Engineer: The target is a biotin attachment protein from Alphaproteobacteria, possibly just one domain of it: MADSVPLVVPDGLWEEDDAEAVVSAWLYEEGDCVTEGRVICELMVEKVSFDIEAPASGILKIVAKKEVSVSRGDLLAQIEA

The starting binder is a nanobody, numbered sequentially rather than by an antibody scheme: QVQLQESGGGLVQPGGSLRLSCAASGSGASKSIRGWYRQPPGKQREWVATITSGGKTFYADSVKGRFAISRDNAKNTVYLQMNDLKPEDTAVYYCNAMLGGSYSWGQGTQVTVSS

Computed backbone of the complex, before any changes:
Amino acid sequence: MADSVPLVVPDGLWEEDDAEAVVSAWLYEEGDCVTEGRVICELMVEKVSFDIEAPASGILKIVAKKEVSVSRGDLLAQIEA
Amino acid sequence: QVQLQESGGGLVQPGGSLRLSCAASGSGASKSIRGWYRQPPGKQREWVATITSGGKTFYADSVKGRFAISRDNAKNTVYLQMNDLKPEDTAVYYCNAMLGGSYSWGQGTQVTVSS
């Protein structure tokens, strides 16, 4: 099996401990090749958008689909290097 | 921004152990998601392990069971305990931190596993 680098919902984007984010956009499709450091996902928390960069180069495997609610530390995607 | 400094690399025999450290400074370091990556000679950098600010851990299959990532928030430091080291673990090991959706990287520490 290929190693799957986790992309998780970051801490430090918002202060409210129990607030959830919504995945507002994926900038790439399932199976696309993404590049480390490029923005690949946008989260929205209480009308504020946050850009999320890829943790590695590789093939995008989306776990949290667009419009799904997520909490800090939840898995958003895996990058198959 | 988070600033990172790796340490603990060195030369070790196969089957040996090393503990890498990654000290962080800067605003929000205790809330960052931290990871270890490695770049073997002549190859692309590859992911090794990740620890969330809440302590949840993830490992690459190649190191699962041999490596353990941990964090000490009082020291803003993340560790990589590497056991049962193999020649293929030879690489420059980098730590990173993700805060606010962006990554910061350390300068790397060399680990060489050789008989």
């Amino acid at each position: 099996m290929a190693d799957s680098v986790p992309l998780v919902v970051p801490d430090g984007l918002w202060e409210e401990d129990d607030a959830e984010a919504v995945v507002s956009a994926w900038l790439y499709e399932e199976g696309d090749c993404v590049t480390e450091g490029r923005v690949i996902c946008e989260l929205m928390v209480e009308k504020v958008s946050f850009d999320i960069e890829a943790p590695a180069s590789g093939i995008l495997k989306i776990v949290a689909k667009k419009e799904v609610s997520v909490s800090r530390g939840d898995l958003l995607a895996q990058i198959e290097a | 921004q988070v600033q990172l400094q790796e340490s603990g690399g060195g030369l070790v025999q196969p089957g040996g152990s090393l503990r890498l450290s990654c000290a962080a400074s800067g605003s929000g370091a205790s809330k960052s998601i931290r990871g270890w990556y490695r770049q073997p000679p002549g190859k692309q950098r590859e992911w090794v392990a990740t620890i969330t600010s809440g302590g949840k851990t993830f490992y690459a299959d190649s190191v699962k069971g041999r490596f353990a990532i941990s964090r000490d928030n009082a020291k803003n430091t993340v560790y990589l305990q590497m056991n049962d080291l193999k020649p293929e673990d030879t690489a420059v090991y980098y730590c990173n931190a993700m805060l606010g959706g962006s990554y910061s990287w350390g300068q790397g520490t060399q680990v060489t596993v050789s008989s």

Where do they meet?

Analyst: On a patch of target strands and loops, both hydrophobic and acidic. The binder's Ile33, Trp47, Thr50, Phe58 and Met98 cover the target's stretch from Ser4 to Pro10. Its CDR3 runs along target Glu53 to Pro55, while CDR1 and CDR2 reach target Asp11. Every structure and binding outcome here comes from computation, not experiment.

Engineer: Does p.Tyr103Arg, in CDR3, hurt binding?

Analyst: Yes, it is predicted to. The binder's Tyr103 lies against target Glu53, Ala54 and Pro55, and with arginine no reliable pose emerges. A positive charge near Glu53 apparently cannot replace a flat ring against proline.

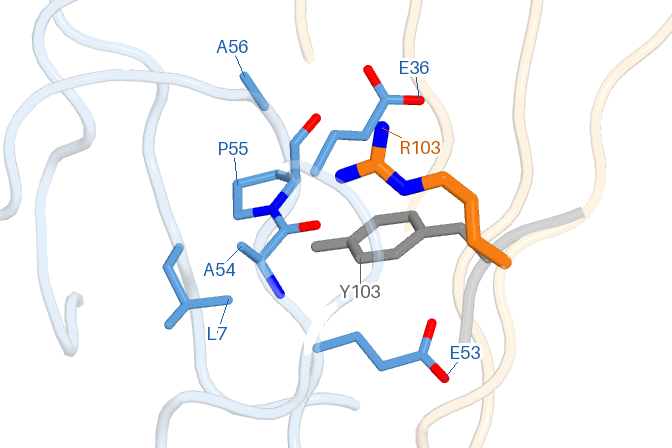
The p.Tyr103Arg variant is laid onto the earlier pose, with the old side chain gray, the new one orange, and target residues including Glu53, Ala54 and Pro55 blue. The close-ups each come from a single predicted structure, whose polar contacts are dashed; the text counts only contacts that most of the models share.

Engineer: Does p.Tyr103Lys strengthen or weaken the complex?

Analyst: It weakens it in the model, again leaving the placement uncertain. Lysine also offers a flexible, charged chain where the ring provides a broad packing surface. The starting design remains the baseline.

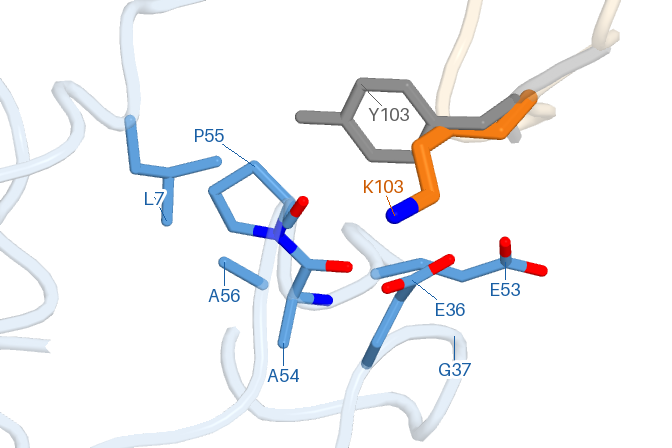
The p.Tyr103Lys variant is overlaid on the earlier pose near target Glu53, Ala54 and Pro55.

Engineer: Is the CDR1 variant p.Ile33Val a weaker or stronger partner?

Analyst: Stronger, the prediction says, so it becomes the baseline. Isoleucine touches target Val8 and Pro10, whereas valine keeps only Val8. Elsewhere, the binder's Trp47 gains contact with target Asp3. Perhaps removing one carbon lets the surfaces settle together better.

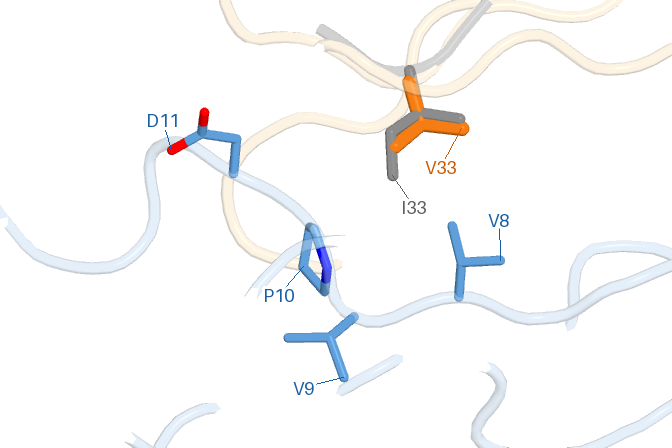
The p.Ile33Val edit is shown beside target Val8 and Pro10.

Engineer: Say whether p.Lys31His, also in CDR1, hurts or helps.

Analyst: It hurts predicted binding. Both side chains rest against target Asp11, but histidine is mostly uncharged and probably complements that acid less well. The contact between binder Trp47 and target Asp3 also disappears. Lys31 stays.

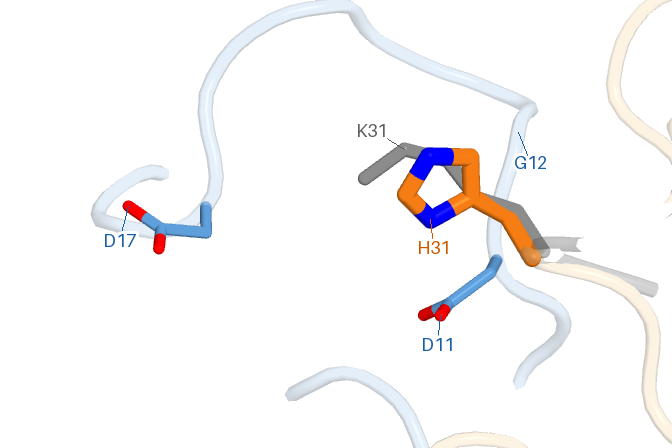
The p.Lys31His edit appears with target Asp11, Gly12 and Asp17.

Engineer: Does p.Ser102Glu, in CDR3, do anything to binding?

Analyst: Yes, it sharply weakens the modelled binding. Serine hydrogen-bonds to target Glu53, and the glutamate variant has no dependable pose. Repulsion between neighbouring carboxylates is the likely cause.

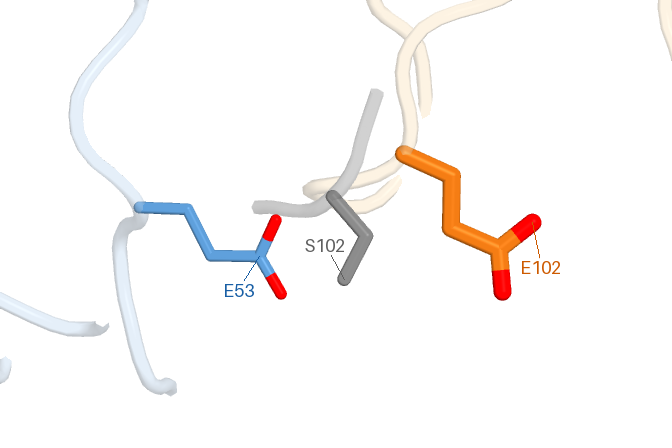
The p.Ser102Glu edit is drawn with target Glu53.

Engineer: Is p.Ser102Arg a stronger or weaker binder than the baseline?

Analyst: Neither, it is predicted to be about on par. Arginine replaces the hydrogen bond with packing and a salt bridge to target Glu53, and binder Tyr103 adds a backbone hydrogen bond to that residue. The cost of desolvating and ordering a long charged chain may cancel these gains. Serine stays.

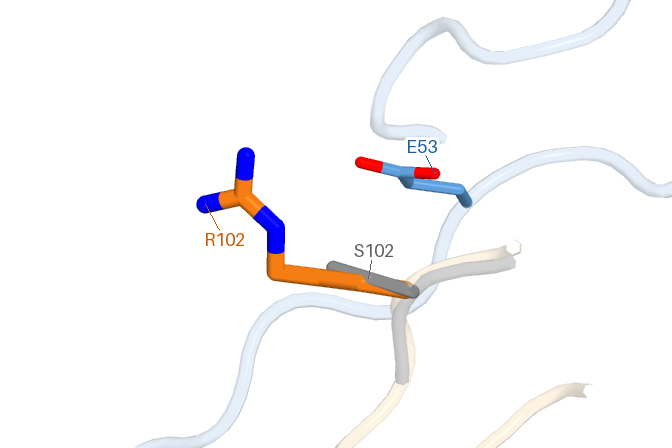
The p.Ser102Arg edit is shown next to target Glu53.

Engineer: Does p.Gly100Ile, in the same loop, hurt binding?

Analyst: Yes, badly, according to the model. Glycine only grazes target Asp11, Leu13 and Asp51, yet with isoleucine the binder has no convincing placement. A side chain that branches right beside the backbone may crowd this spot or distort the loop.

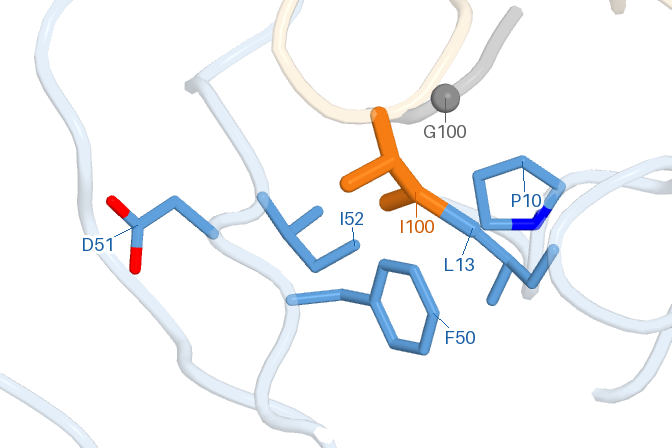
The p.Gly100Ile edit appears with target Pro10, Leu13 and Asp51.

Engineer: Does p.Met98Phe, also in CDR3, strengthen or weaken the complex?

Analyst: It strengthens the predicted complex and joins Val33 in the baseline. Phenylalanine packs against target Leu7 and Pro10, as methionine does in the preceding baseline, but a rigid ring plausibly covers this hydrophobic patch better. Binder Tyr103 picks up contact with target Ala54, while binder Ala60 loses target Asp3.

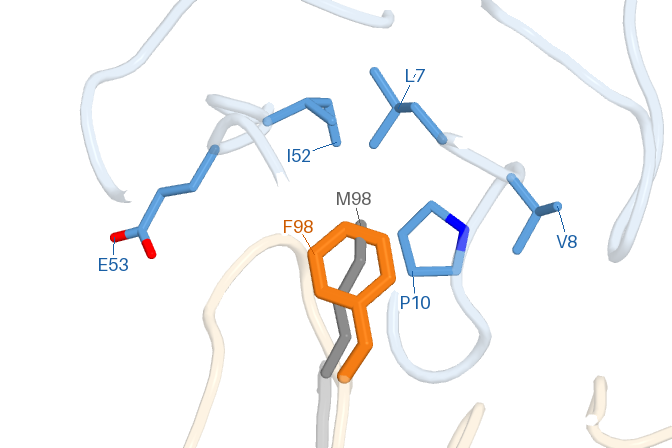
The p.Met98Phe edit is shown with target Leu7, Pro10 and Ile52.

Engineer: Is the CDR2 variant p.Thr50Lys a weaker or stronger partner?

Analyst: Much weaker, by prediction, so it is dropped. Threonine sits against target Pro6, and with lysine the model finds no trustworthy arrangement. A long, charged chain probably fits poorly against this nonpolar stretch.

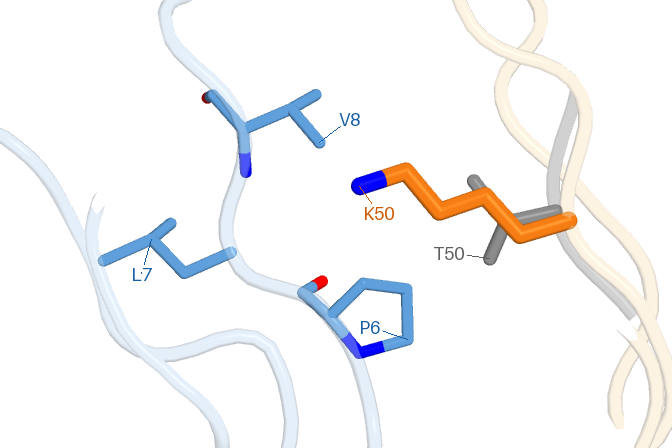
The p.Thr50Lys variant is laid onto the earlier pose beside target Pro6, Leu7 and Val8.

Engineer: Say whether p.Ser102Asp hurts or helps.

Analyst: It hurts computed binding severely. Serine's hydrogen bond to target Glu53 gives way to an uncertain pose, as with glutamate. Both acid lengths fare badly where arginine is tolerated, which points to charge rather than size.

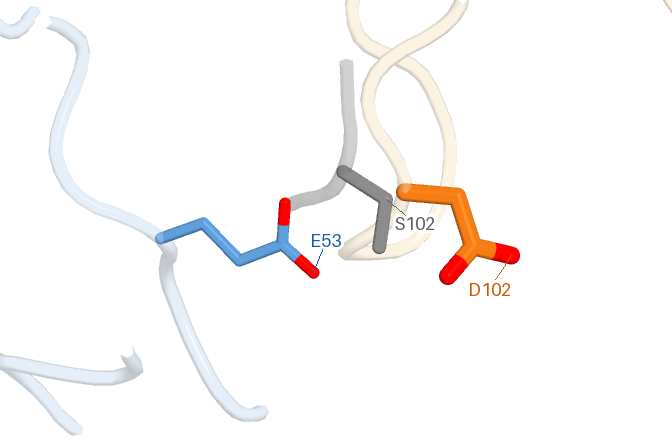
The p.Ser102Asp variant is overlaid on the earlier pose near target Glu53.

Engineer: Does p.Gly101Trp, in CDR3, do anything to binding?

Analyst: Yes, it is expected to weaken it greatly. Glycine forms a backbone-to-backbone hydrogen bond with target Glu53, whereas tryptophan instead leans on target Leu13. The binder's Ser102 and Tyr103 also lose Glu53, and its Tyr37 loses a hydrogen bond to the target's Pro55 backbone. New contacts form, from binder Lys31, Ala60 and Phe98 to target Gly12, Asp3 and Glu53 respectively, but they seem a poor exchange for a well-seated loop.

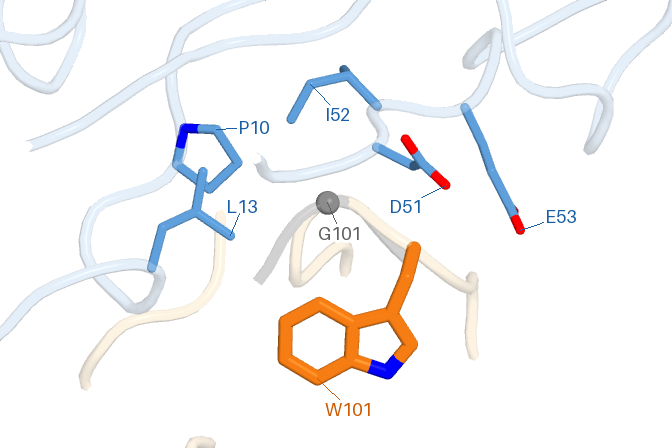
The p.Gly101Trp edit is drawn with target Leu13, Asp51 and Glu53.

Engineer: Is p.Gly100Arg a stronger or weaker binder than the baseline?

Analyst: Stronger in the prediction, and it is carried forward. In the baseline it is made from, Gly100 has a backbone-to-backbone hydrogen bond with target Asp11. Arginine keeps that, packs against target Gly12 and hydrogen-bonds to its backbone, although binder Tyr103 loses target Ala54. Unlike isoleucine, arginine is slender near the backbone, which may let it fit and reach the target's loop. No salt bridge appears.

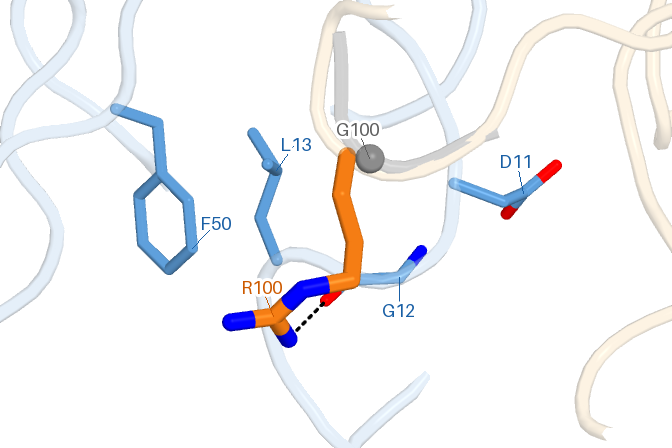
The p.Gly100Arg edit is shown beside target Asp11, Gly12 and Leu13.

Engineer: Does p.Ser102Lys hurt binding?

Analyst: No, predicted binding is essentially unchanged, and the baseline stands. Lysine trades serine's hydrogen bond for packing and a salt bridge with target Glu53. Meanwhile, binder Lys31 comes close to the similarly charged target Arg72, which could offset some benefit.

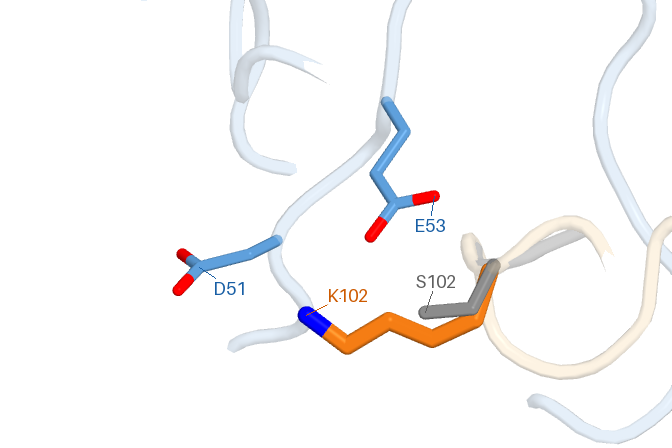
The p.Ser102Lys edit appears with target Asp51 and Glu53.

Engineer: Does p.Tyr103Ala strengthen or weaken the complex?

Analyst: It weakens the modelled complex considerably. Removing the ring that lies on target Glu53 and Pro55 leaves no well-defined pose. Alanine brings no charge, so lost packing is a plausible common thread with the arginine and lysine variants.

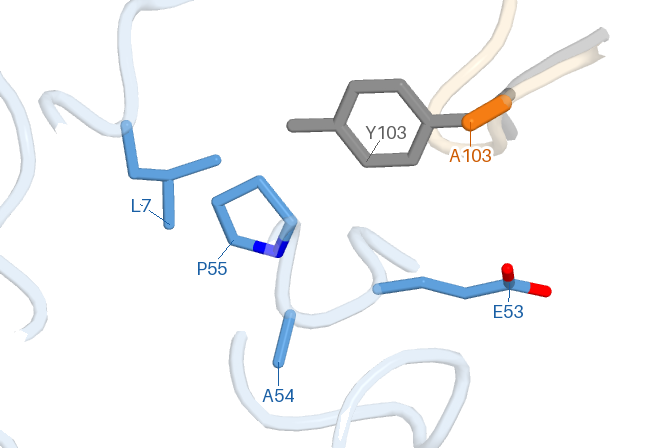
The p.Tyr103Ala edit is shown with target Glu53, Ala54 and Pro55.

Engineer: Is the CDR1 variant p.Gly28Ile a weaker or stronger partner?

Analyst: Apparently neither, going by the model, so it is not kept. Neither residue makes lasting contact with the target. Binder Val33 gains a backbone hydrogen bond to target Asp11, without a clear benefit.

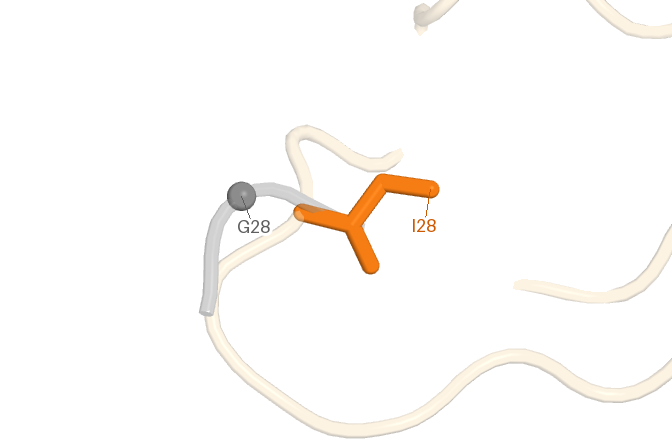
The p.Gly28Ile edit is shown with no target residue close enough to draw.

Engineer: Say whether p.Val33Glu hurts or helps.

Analyst: It hurts predicted binding a great deal. Valine meets target Val8, while the glutamate variant cannot be placed with confidence. It would put a charge against a hydrophobic surface, with the acidic target Asp11 nearby.

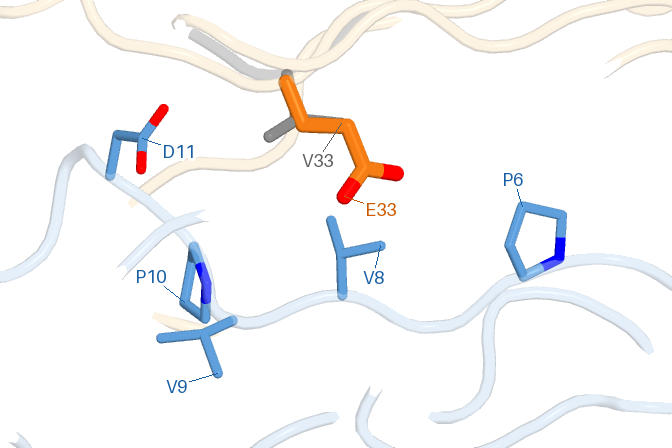
The p.Val33Glu edit is drawn with target Val8, Pro10 and Asp11.

Engineer: Does p.Val33Phe do anything to binding?

Analyst: Yes, the computed binding is far weaker. Valine's packing on target Val8 again gives way to an unresolved pose, although phenylalanine is hydrophobic. Since valine also beats isoleucine, space here looks tight.

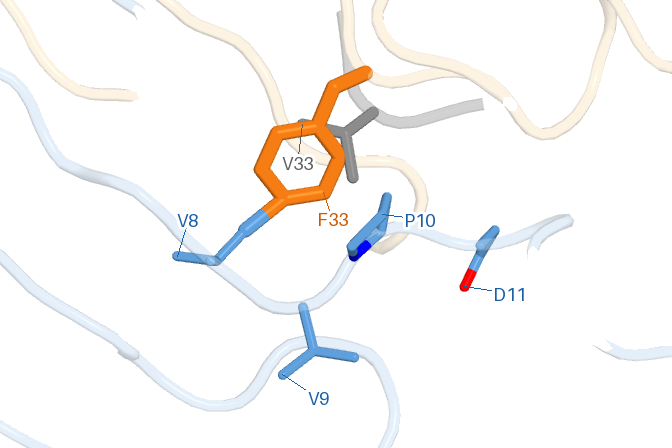
The p.Val33Phe edit appears beside target Val8, Val9 and Pro10.

Engineer: With Phe98 and Arg100 now in place, is p.Ser102Arg stronger or weaker than the baseline?

Analyst: Neither, it is again predicted to be about level. In place of serine's hydrogen bond, arginine packs on target Glu53 and forms salt bridges with both Glu53 and Asp51. Even reaching another acid brings no clear gain, so serine remains.

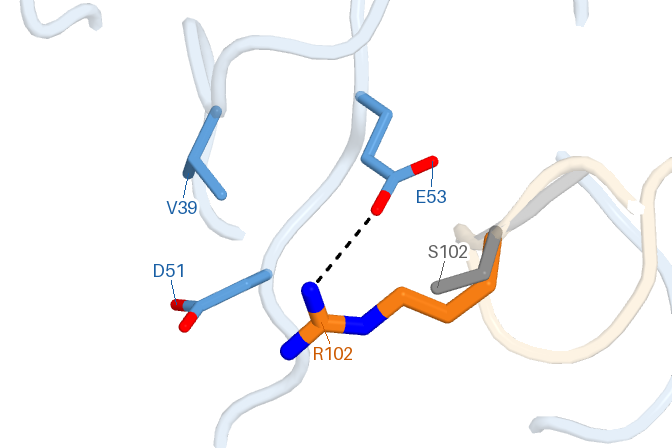
The p.Ser102Arg edit is shown with target Val39, Asp51 and Glu53.

Engineer: Which design is best overall?

Analyst: The one carrying p.Ile33Val + p.Met98Phe + p.Gly100Arg. It is predicted to bind far better than the starting design, though its modelled interface is only moderately certain. Its sequence is: QVQLQESGGGLVQPGGSLRLSCAASGSGASKSVRGWYRQPPGKQREWVATITSGGKTFYADSVKGRFAISRDNAKNTVYLQMNDLKPEDTAVYYCNAFLRGSYSWGQGTQVTVSS

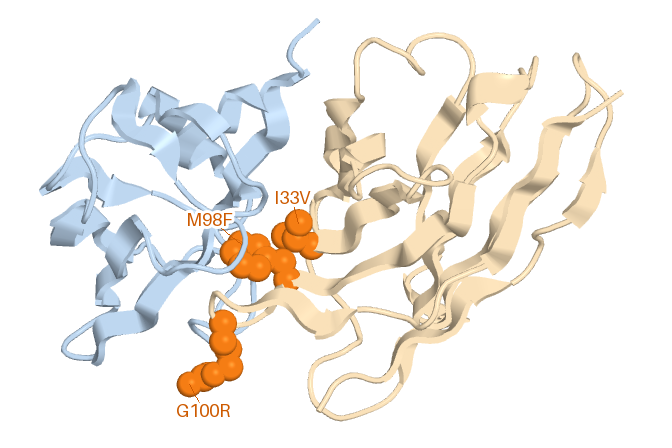
The whole final complex is shown with the target pale blue, the binder pale orange, and side chains that differ from the start as orange spheres.

Engineer: What does this target want from a binder?

Analyst: The predictions favor well-fitted packing along the target's Pro6 to Pro10. On the binder, that means a small hydrophobic residue at 33, an aromatic ring at 98, and threonine rather than lysine at 50. Binder Trp47 and Phe58 add packing, Tyr37 hydrogen-bonds to the target's Pro55 backbone, and Arg45 pairs with target Glu36, though no round tests these.

In CDR3, they favor arginine at 100 reaching the target's Gly12 backbone, glycine at 101 pairing with its Glu53 backbone, and tyrosine at 103 against its Pro55. Serine suffices at 102, where positive charge is tolerated but adds no clear benefit. In CDR1, lysine is preferred to histidine at 31, beside target Asp11.

They disfavor acids at binder positions 33 and 102, bulky rings at 33 and 101, isoleucine at 100, and loss of the ring at 103. Although the site is acidic, the predicted gains seem to come from shape and backbone hydrogen bonds more than from extra salt bridges.